# Fitting a nanobody to a STAS domain

The target is a STAS domain-containing protein from Micromonospora, and the sequence shown may be just one domain of it.

Target sequence: MSGLSITSVIRSTGVVVLVLRGSVGHADLAGFRDVLSDTLRARRPGRLEVDFAGVLDVDPAAAGPLAAAICAASSAATLVTVAHAPTVVGRELRLHGGGGLLV

Starting nanobody: QVQLVESGGALVQPGGSLRLSCAASGFTSPPLFSRWYRQAPGKEREWVAGMNSIIDVISYEDSVKGRFTISRDDARNTVYLQMNSLKPEDTAVYYCNVFRDEDYWGQGTQVTVSS

Here is the predicted structure of the unmutated complex.
Amino acid sequence: MSGLSITSVIRSTGVVVLVLRGSVGHADLAGFRDVLSDTLRARRPGRLEVDFAGVLDVDPAAAGPLAAAICAASSAATLVTVAHAPTVVGRELRLHGGGGLLV
Amino acid sequence: QVQLVESGGALVQPGGSLRLSCAASGFTSPPLFSRWYRQAPGKEREWVAGMNSIIDVISYEDSVKGRFTISRDDARNTVYLQMNSLKPEDTAVYYCNVFRDEDYWGQGTQVTVSS
Repeated sequence: MSGLSITSVIRSTGVVVLVLRGSVGHADLAGFRDVLSDTLRARRPGRLEVDFAGVLDVDPAAAGPLAAAICAASSAATLVTVAHAPTVVGRELRLHGGGGLLV
Repeated sequence: QVQLVESGGALVQPGGSLRLSCAASGFTSPPLFSRWYRQAPGKEREWVAGMNSIIDVISYEDSVKGRFTISRDDARNTVYLQMNSLKPEDTAVYYCNVFRDEDYWGQGTQVTVSS
């Protein structure tokens, strides 16, 4: 059972937004990676934004793997960015070299 | 005011070379994400090459690997696309894209490869 809900929205600019809601724990990481990978493959967007505005809680143990997945998904063709990052996620992104992905 | 000015597009014979330039002005710091796209007549715009300095990667669309090289001159705030071994299928309008808080696009420069 997952505490994380993910839906996608496409802005008029073509930016794909993954809207996260709920809580992120270790059990949610596989589902998150799958949605991210599937979306990138299906849409091949120029930019994909992961929006944490609806996320109430992130297990600190999950923050590192979550940040790593985001960094790994960003590429020379697709910029993956993070909006409304919780403090623990922002810290982990910077530790993984992905601080520039925070918007 | 942000401006991207592309140059270097020309008519060239197959097997020839061109270097495209994208001069960026109006930025307070160098953009860390730069890409080249192209659009051939009747087709959708396609990504050609990218330089993502945030995560230190450079990559190319498969059909141009080994022939095209993206590079950057920070002193001139300019992104380049070196195009070698040009083929008729490389004929397109080439667009420069940089990202900061939003995407910025150049006007495009025409490359025509014909015998």

The site centers on the target's Ser74–Thr78 loop. Around it lie Gly46, the strand residues Arg47, Leu79 and Thr81, and helical residues including Gly100 and Leu101. At the start, the nanobody meets this surface with all three of its binding loops (CDRs) and its framework residue Trp47.

Every structure and outcome here is computed, and none is measured in an experiment. Numbering runs sequentially along each chain and follows no antibody scheme. Each variant changes the nanobody and is compared with the current lead, initially the starting design.

## 1. V57F

Problem: What does V57F, an enlargement in CDR2, do?

Solution: The calculation strongly disfavors it. The binder's Val57 rests against target Ser75 and Ala76, but with phenylalanine there is no reliable binding pose. The ring may be too large to sit beside this loop.

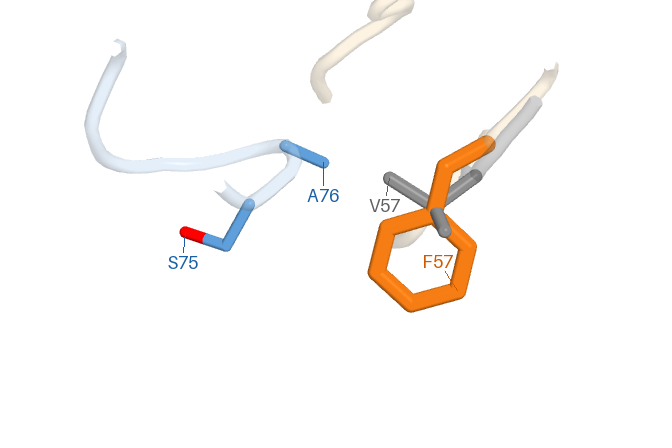
V57F beside target Ser75 and Ala76, with the old side chain gray, the new one orange and target residues blue. These views use one predicted model apiece and draw its polar contacts as dashes; the discussion ignores those that don't recur across predictions.

## 2. F33I

Problem: How does F33I in CDR1 compare?

Solution: Predicted affinity is much lower. The binder's Phe33 lies on target Ala76 and Leu79, while the variant cannot be placed with confidence. Isoleucine is also hydrophobic, but its shorter, branched shape may fit this surface poorly.

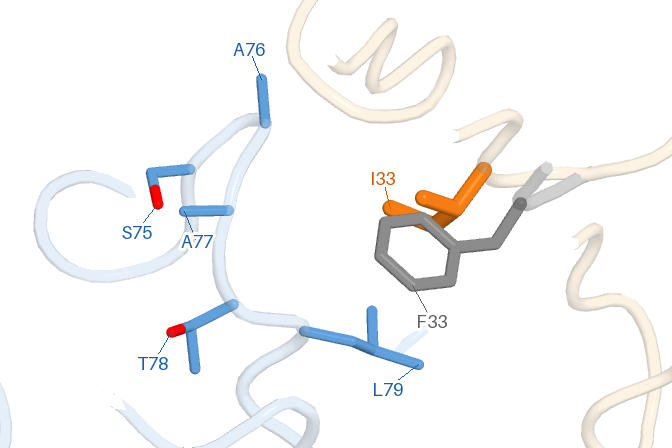
F33I with target residues Ser75 through Leu79.

## 3. F33W+R35K

Problem: What follows from F33W+R35K, both in CDR1?

Solution: The pair is heavily disfavored by the calculation, and no dependable complex emerges. The binder's Arg35 hydrogen-bonds to the backbone of target Gly46 and Ala77. Lysine keeps the charge but lacks arginine's broad hydrogen-bonding head, while tryptophan could crowd target Ala76 and Leu79. Either change may be responsible.

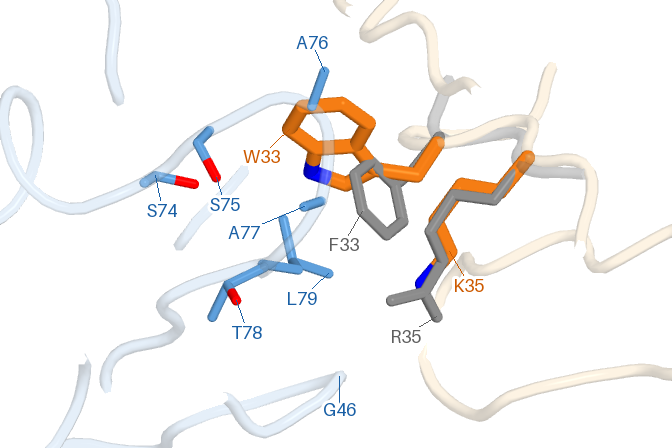
F33W+R35K laid onto the earlier design's pose, near target Gly46 and Ser74 through Leu79.

## 4. V57T+F99H

Problem: How does V57T+F99H, in CDR2 and CDR3, fare?

Solution: Predicted affinity drops sharply. The binder's Phe99 covers target Arg47 and Leu79, and its Val57 touches the target loop. Both changes make a nonpolar contact more polar, which may explain why the pose becomes uncertain, though their effects cannot be separated.

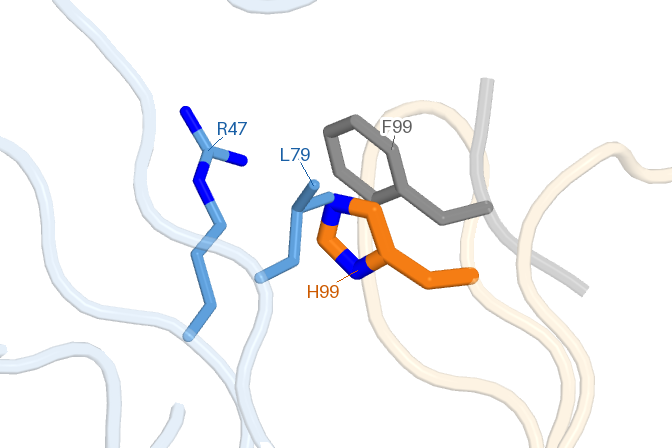
F99H near target Arg47 and Leu79.

## 5. N52F

Problem: What is the effect of N52F in CDR2?

Solution: It is strongly disfavored by the calculation. The binder's Asn52 hydrogen-bonds to target Ser74 and the backbone of Ser75. A phenylalanine side chain can make neither bond, a likely reason that no credible pose remains.

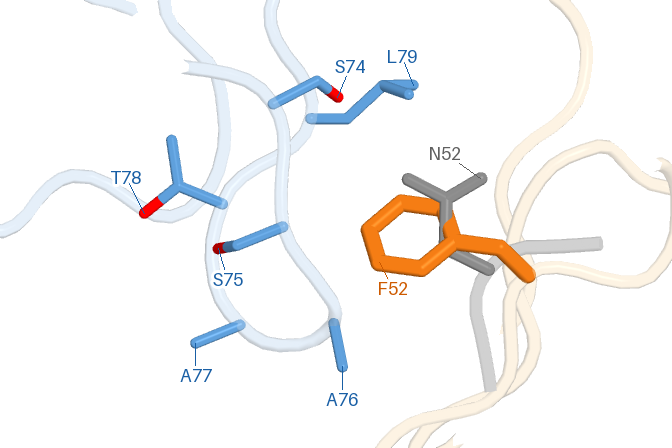
N52F laid onto the earlier design's pose, beside target Ser74 through Leu79.

## 6. I58T

Problem: What happens with I58T in CDR2?

Solution: Predicted affinity is far lower, and the variant has no well-defined placement. The binder's Ile58 only grazes target Ala76, so contacts do not explain the result. It may help support the nanobody's own loop.

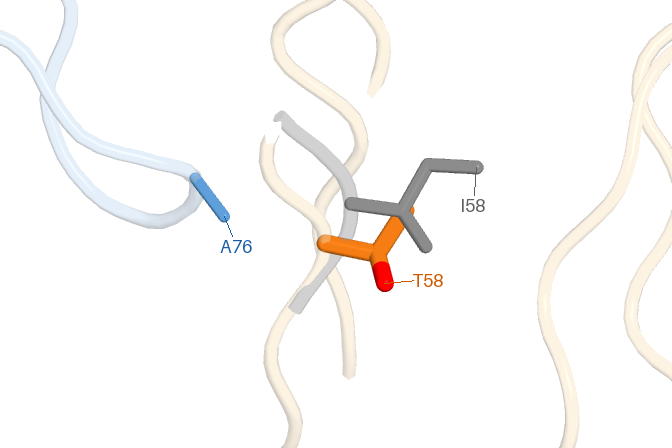
I58T near target Ala76.

## 7. F33M+S59D

Problem: Where does F33M+S59D, in CDR1 and CDR2, leave the design?

Solution: The calculation favors it, and it becomes the current lead. The binder's Met33 keeps the contacts with target Ala76 and Leu79 and adds Ala77, perhaps because a flexible chain can follow the loop. Its Asp59, like the serine before it, only brushes target Ala76. The contacts point toward methionine, but the gain belongs to the pair.

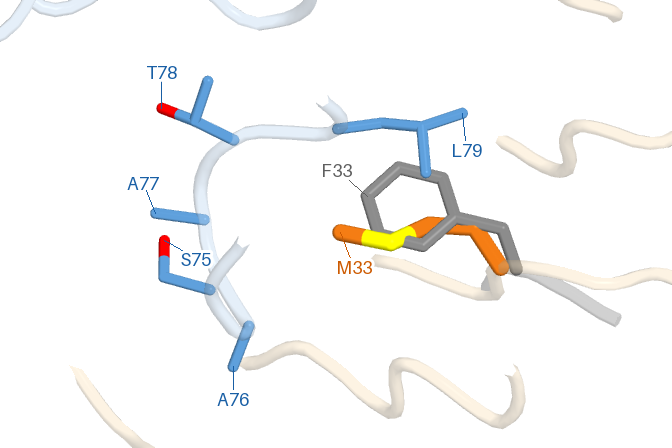
F33M with target residues Ser75 through Leu79.

## 8. L32R+I54P

Problem: What does L32R+I54P, in CDR1 and CDR2, bring?

Solution: Predicted affinity is lower. The binder's Pro54 still rests on target Gly100 and Leu101, and its Asn52 gains packing against target Ser75. The new Arg32 reaches beyond target Gly100 to Leu79, Leu102 and Val103, all faintly. A charge near nonpolar residues or a stiffened CDR2 could be the cost, but the contacts do not settle it.

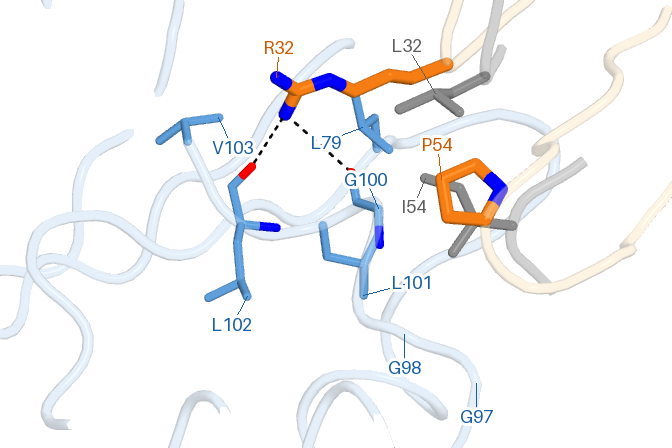
I54P+L32R near target Leu79, Gly97, Gly98 and Gly100 through Val103.

## 9. M33T+D103Y

Problem: How does M33T+D103Y, in CDR1 and CDR3, perform?

Solution: The calculation disfavors it by a wide margin and finds no trustworthy pose. Threonine lacks the reach of the binder's Met33, and tyrosine cannot keep the salt bridge from the binder's Asp103 to target Arg47. Either loss could matter.

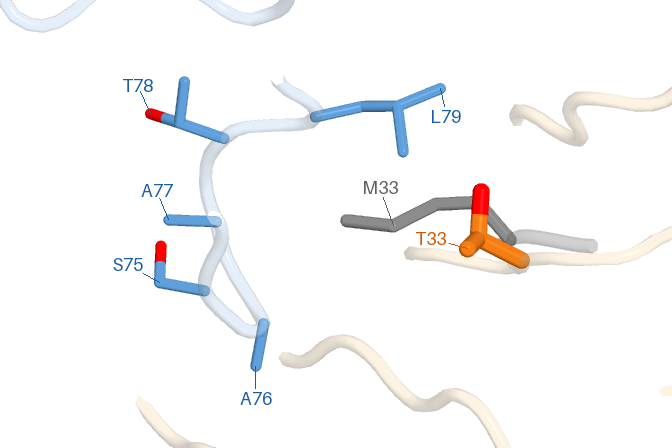
M33T laid onto the earlier design's pose, beside target Ser75 through Leu79.

## 10. F99W

Problem: What comes of F99W, a larger ring in CDR3?

Solution: Predicted affinity is higher, so this becomes the current lead. The binder's Phe99 had been touching target Arg47, Leu79 and Thr81, and Trp99 keeps only Arg47 and Leu79. The contacts alone therefore do not explain the gain, though a broader ring may cover arginine and leucine better.

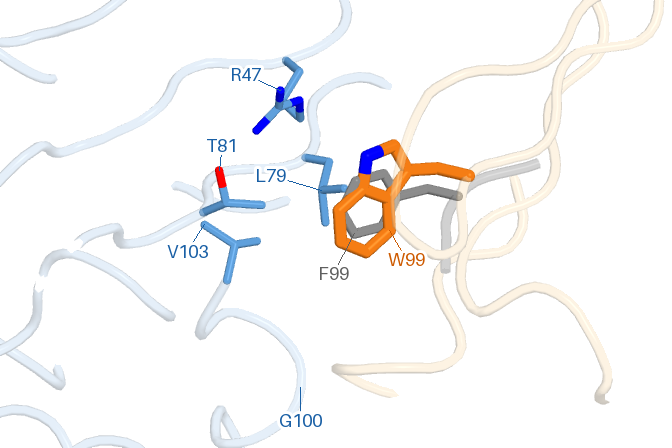
F99W near target Arg47, Leu79, Thr81, Gly100 and Val103.

## 11. R35N+V57W

Problem: How does R35N+V57W, in CDR1 and CDR2, compare?

Solution: It is strongly disfavored by the calculation, with its pose left in doubt. Asparagine is probably too short to replace the binder's Arg35 at the backbone of target Gly46 and Ala77. The binder's Val57 now only skims target Ala76, but tryptophan could crowd there, as phenylalanine may have.

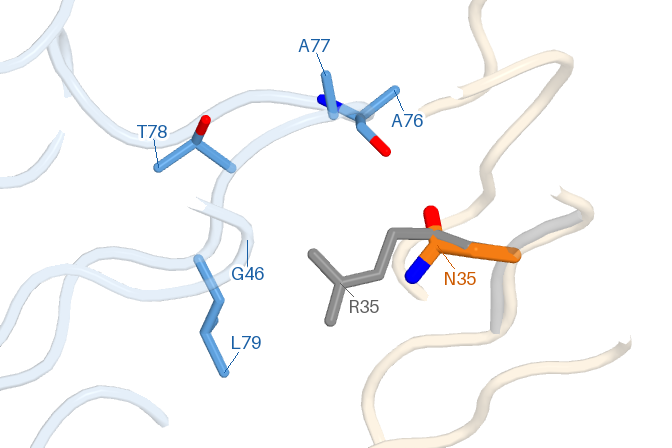
R35N laid onto the earlier design's pose, near target Gly46 and Ala76 through Leu79.

## 12. M51R

Problem: What does M51R, a new charge in CDR2, do?

Solution: Predicted affinity is about the same, and the current lead stays. Both methionine and arginine make only marginal contact with target Ala76, suggesting that this side chain contributes little to the interface.

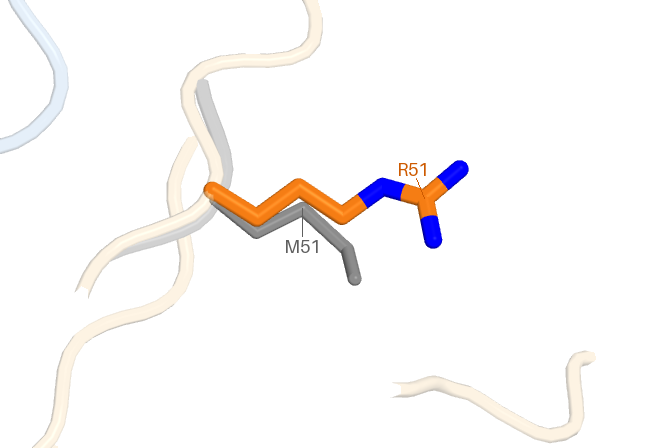
M51R, with no target residue close enough to be drawn.

## 13. D59H

Problem: What is the result of D59H in CDR2?

Solution: Predicted affinity falls steeply. Where the binder's Asp59 hardly met the target, His59 presses on target Ser75 and Ala76 and hydrogen-bonds to the Ala76 backbone. Meanwhile, packing is lost between binder Arg35 and target Gly46, and between binder Ile55 and target Ser75. A new local contact may come at the expense of the overall fit.

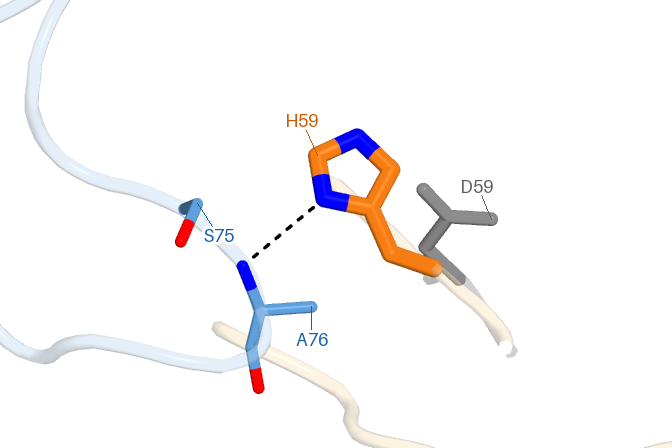
D59H beside target Ser75 and Ala76.

## 14. I54G+D59Y

Problem: What follows from I54G+D59Y, both in CDR2?

Solution: The calculation heavily disfavors the pair and yields no convincing complex. Glycine removes the binder side chain that covers target Gly100 and Leu101. Tyrosine again puts a ring at binder position 59, so either change could be at fault.

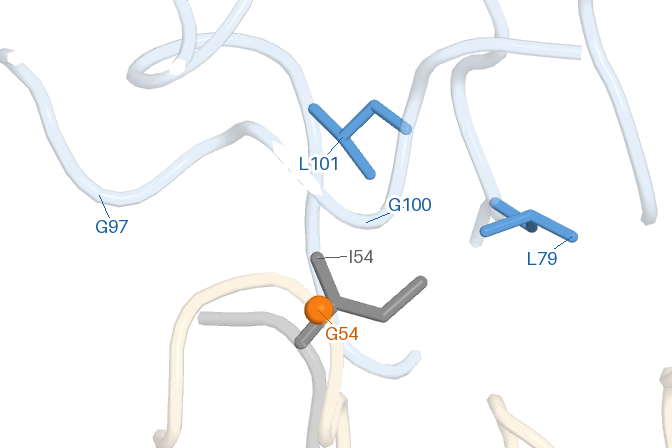
I54G near target Leu79, Gly97, Gly100 and Leu101.

## 15. I55S+W99L

Problem: How does I55S+W99L, in CDR2 and CDR3, fare?

Solution: Predicted affinity is much lower, and the pose is unreliable. The binder's Ile55 had rested on target Ser74 and Ser75, and its Trp99 on target Arg47 and Leu79. Shrinking both probably removes too much packing surface.

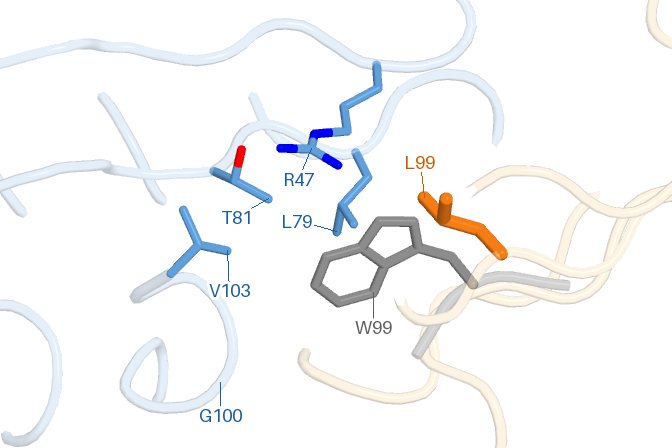
W99L near target Arg47, Leu79, Thr81, Gly100 and Val103.

## 16. M33L

Problem: What happens with M33L in CDR1?

Solution: It is strongly disfavored by the calculation. The binder's Leu33 keeps target Leu79 but loses Ala76 and Ala77. Together with F33I, this suggests that hydrophobicity is not enough here and that branched aliphatic chains fit poorly.

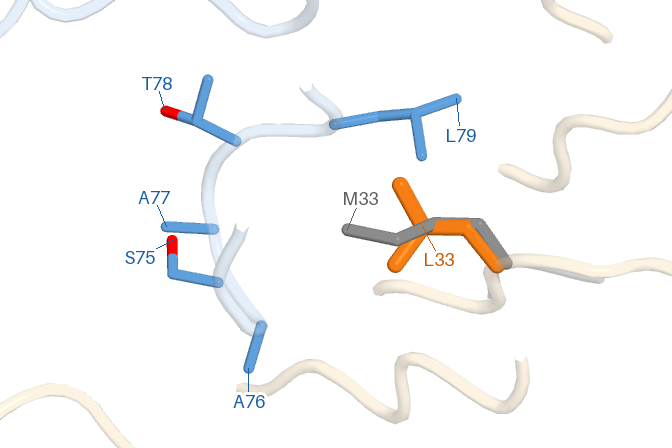
M33L with target residues Ser75 through Leu79.

## 17. N52I+I55F

Problem: What is the effect of N52I+I55F, both in CDR2?

Solution: Predicted affinity is far lower. The binder's Ile52 trades the hydrogen bonds to target Ser74 and Ser75 for packing on Leu79. Its Phe55 leaves target Ser75 and spreads over Cys71, Ser74, Gly98 and Leu101. Binder Met33 gains target Thr78, while binder Ile54 loses target Gly100. As with N52F, the missing hydrogen bonds are a plausible cause, but the ring may contribute.

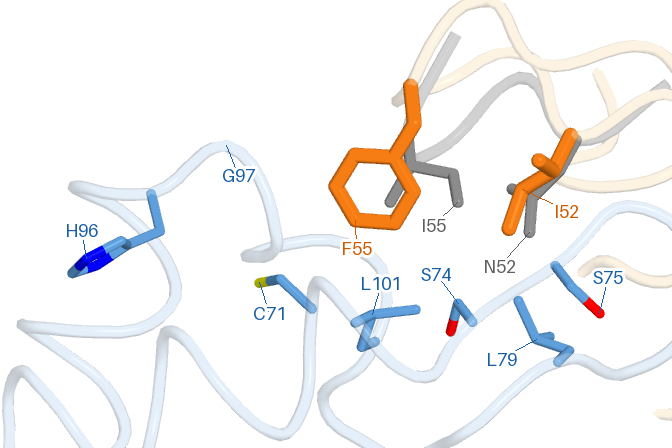
I55F+N52I near target Cys71, Ser74, Ser75, Leu79, His96, Gly97 and Leu101.

## 18. R35N+I55V

Problem: What does R35N+I55V, in CDR1 and CDR2, bring?

Solution: The calculation strongly disfavors it. The binder's Asn35 loses the backbone bonds to target Gly46 and Ala77 and merely grazes Arg47 and Ala76. Its Val55 only brushes target Cys71 and Ser74, and its Met33 slips off target Ala76. Target Arg47 gains a hydrogen bond from binder Asn97 and a salt bridge from binder Asp103, and binder Asn52 packs on target Ser75. These additions apparently cannot offset the losses.

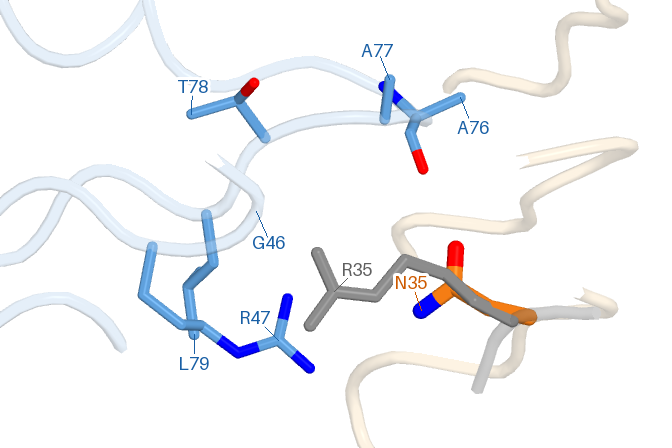
R35N near target Gly46, Arg47 and Ala76 through Leu79.

## 19. I55M

Problem: How does I55M in CDR2 compare?

Solution: Predicted affinity rises, and the variant becomes the current lead. The binder's Ile55 lay on target Ser74 and Ser75, whereas Met55 reaches the helical residues Cys71 and Leu101. These less polar partners probably suit a hydrophobic chain better. The binder's Asn52 keeps its hydrogen bonds and now also packs against target Ser75.

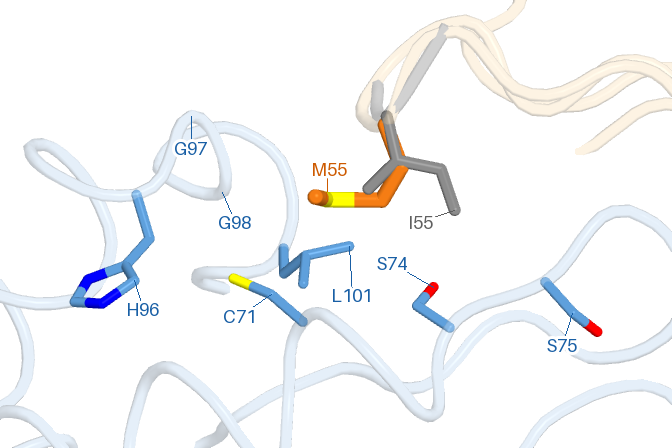
I55M near target Cys71, Ser74, Ser75, His96 through Gly98, and Leu101.

## What this target wants from a binder

The best design overall carries F33M+I55M+S59D+F99W. Its predicted affinity is far higher than that of the start, and its interface is modelled with confidence.

Final nanobody: QVQLVESGGALVQPGGSLRLSCAASGFTSPPLMSRWYRQAPGKEREWVAGMNSIMDVIDYEDSVKGRFTISRDDARNTVYLQMNSLKPEDTAVYYCNVWRDEDYWGQGTQVTVSS

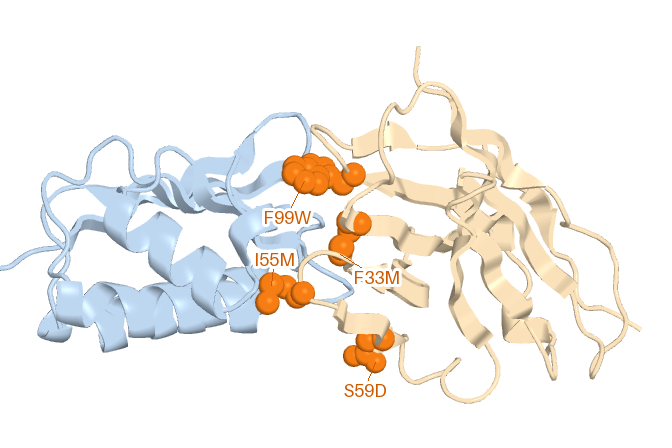
The whole final complex, with the target pale blue, the binder pale orange and the side chains that differ from the start as orange spheres.

The predictions favor a polar grip on the target's loops. Binder Arg35 bonds to the backbone of target Gly46 and Ala77, binder Trp47 to that of Ala76, and binder Asn52 to Ser74 and the Ser75 backbone. Every variant replacing Arg35 or Asn52 is disfavored, although only Asn52 is changed alone and Trp47 is untested.

Around that grip, they favor nonpolar side chains of particular shapes. Flexible methionine suits binder position 33, over target Ala76, Ala77 and Leu79, and position 55, against target Cys71 and Leu101. Binder Ile54 covers target Gly100 and Leu101. The broad ring of binder Trp99 lies on target Arg47 and Leu79, and in the final design also on Thr81 and Val103.

The predictions argue against branched aliphatic residues at binder position 33, rings at 52, 57 and 59, and threonine at 58. They also caution against shrinking positions 54, 55 and 99, though that evidence comes only from paired changes. Extra contacts are not favored in variants that give up the existing hold on the target's loops.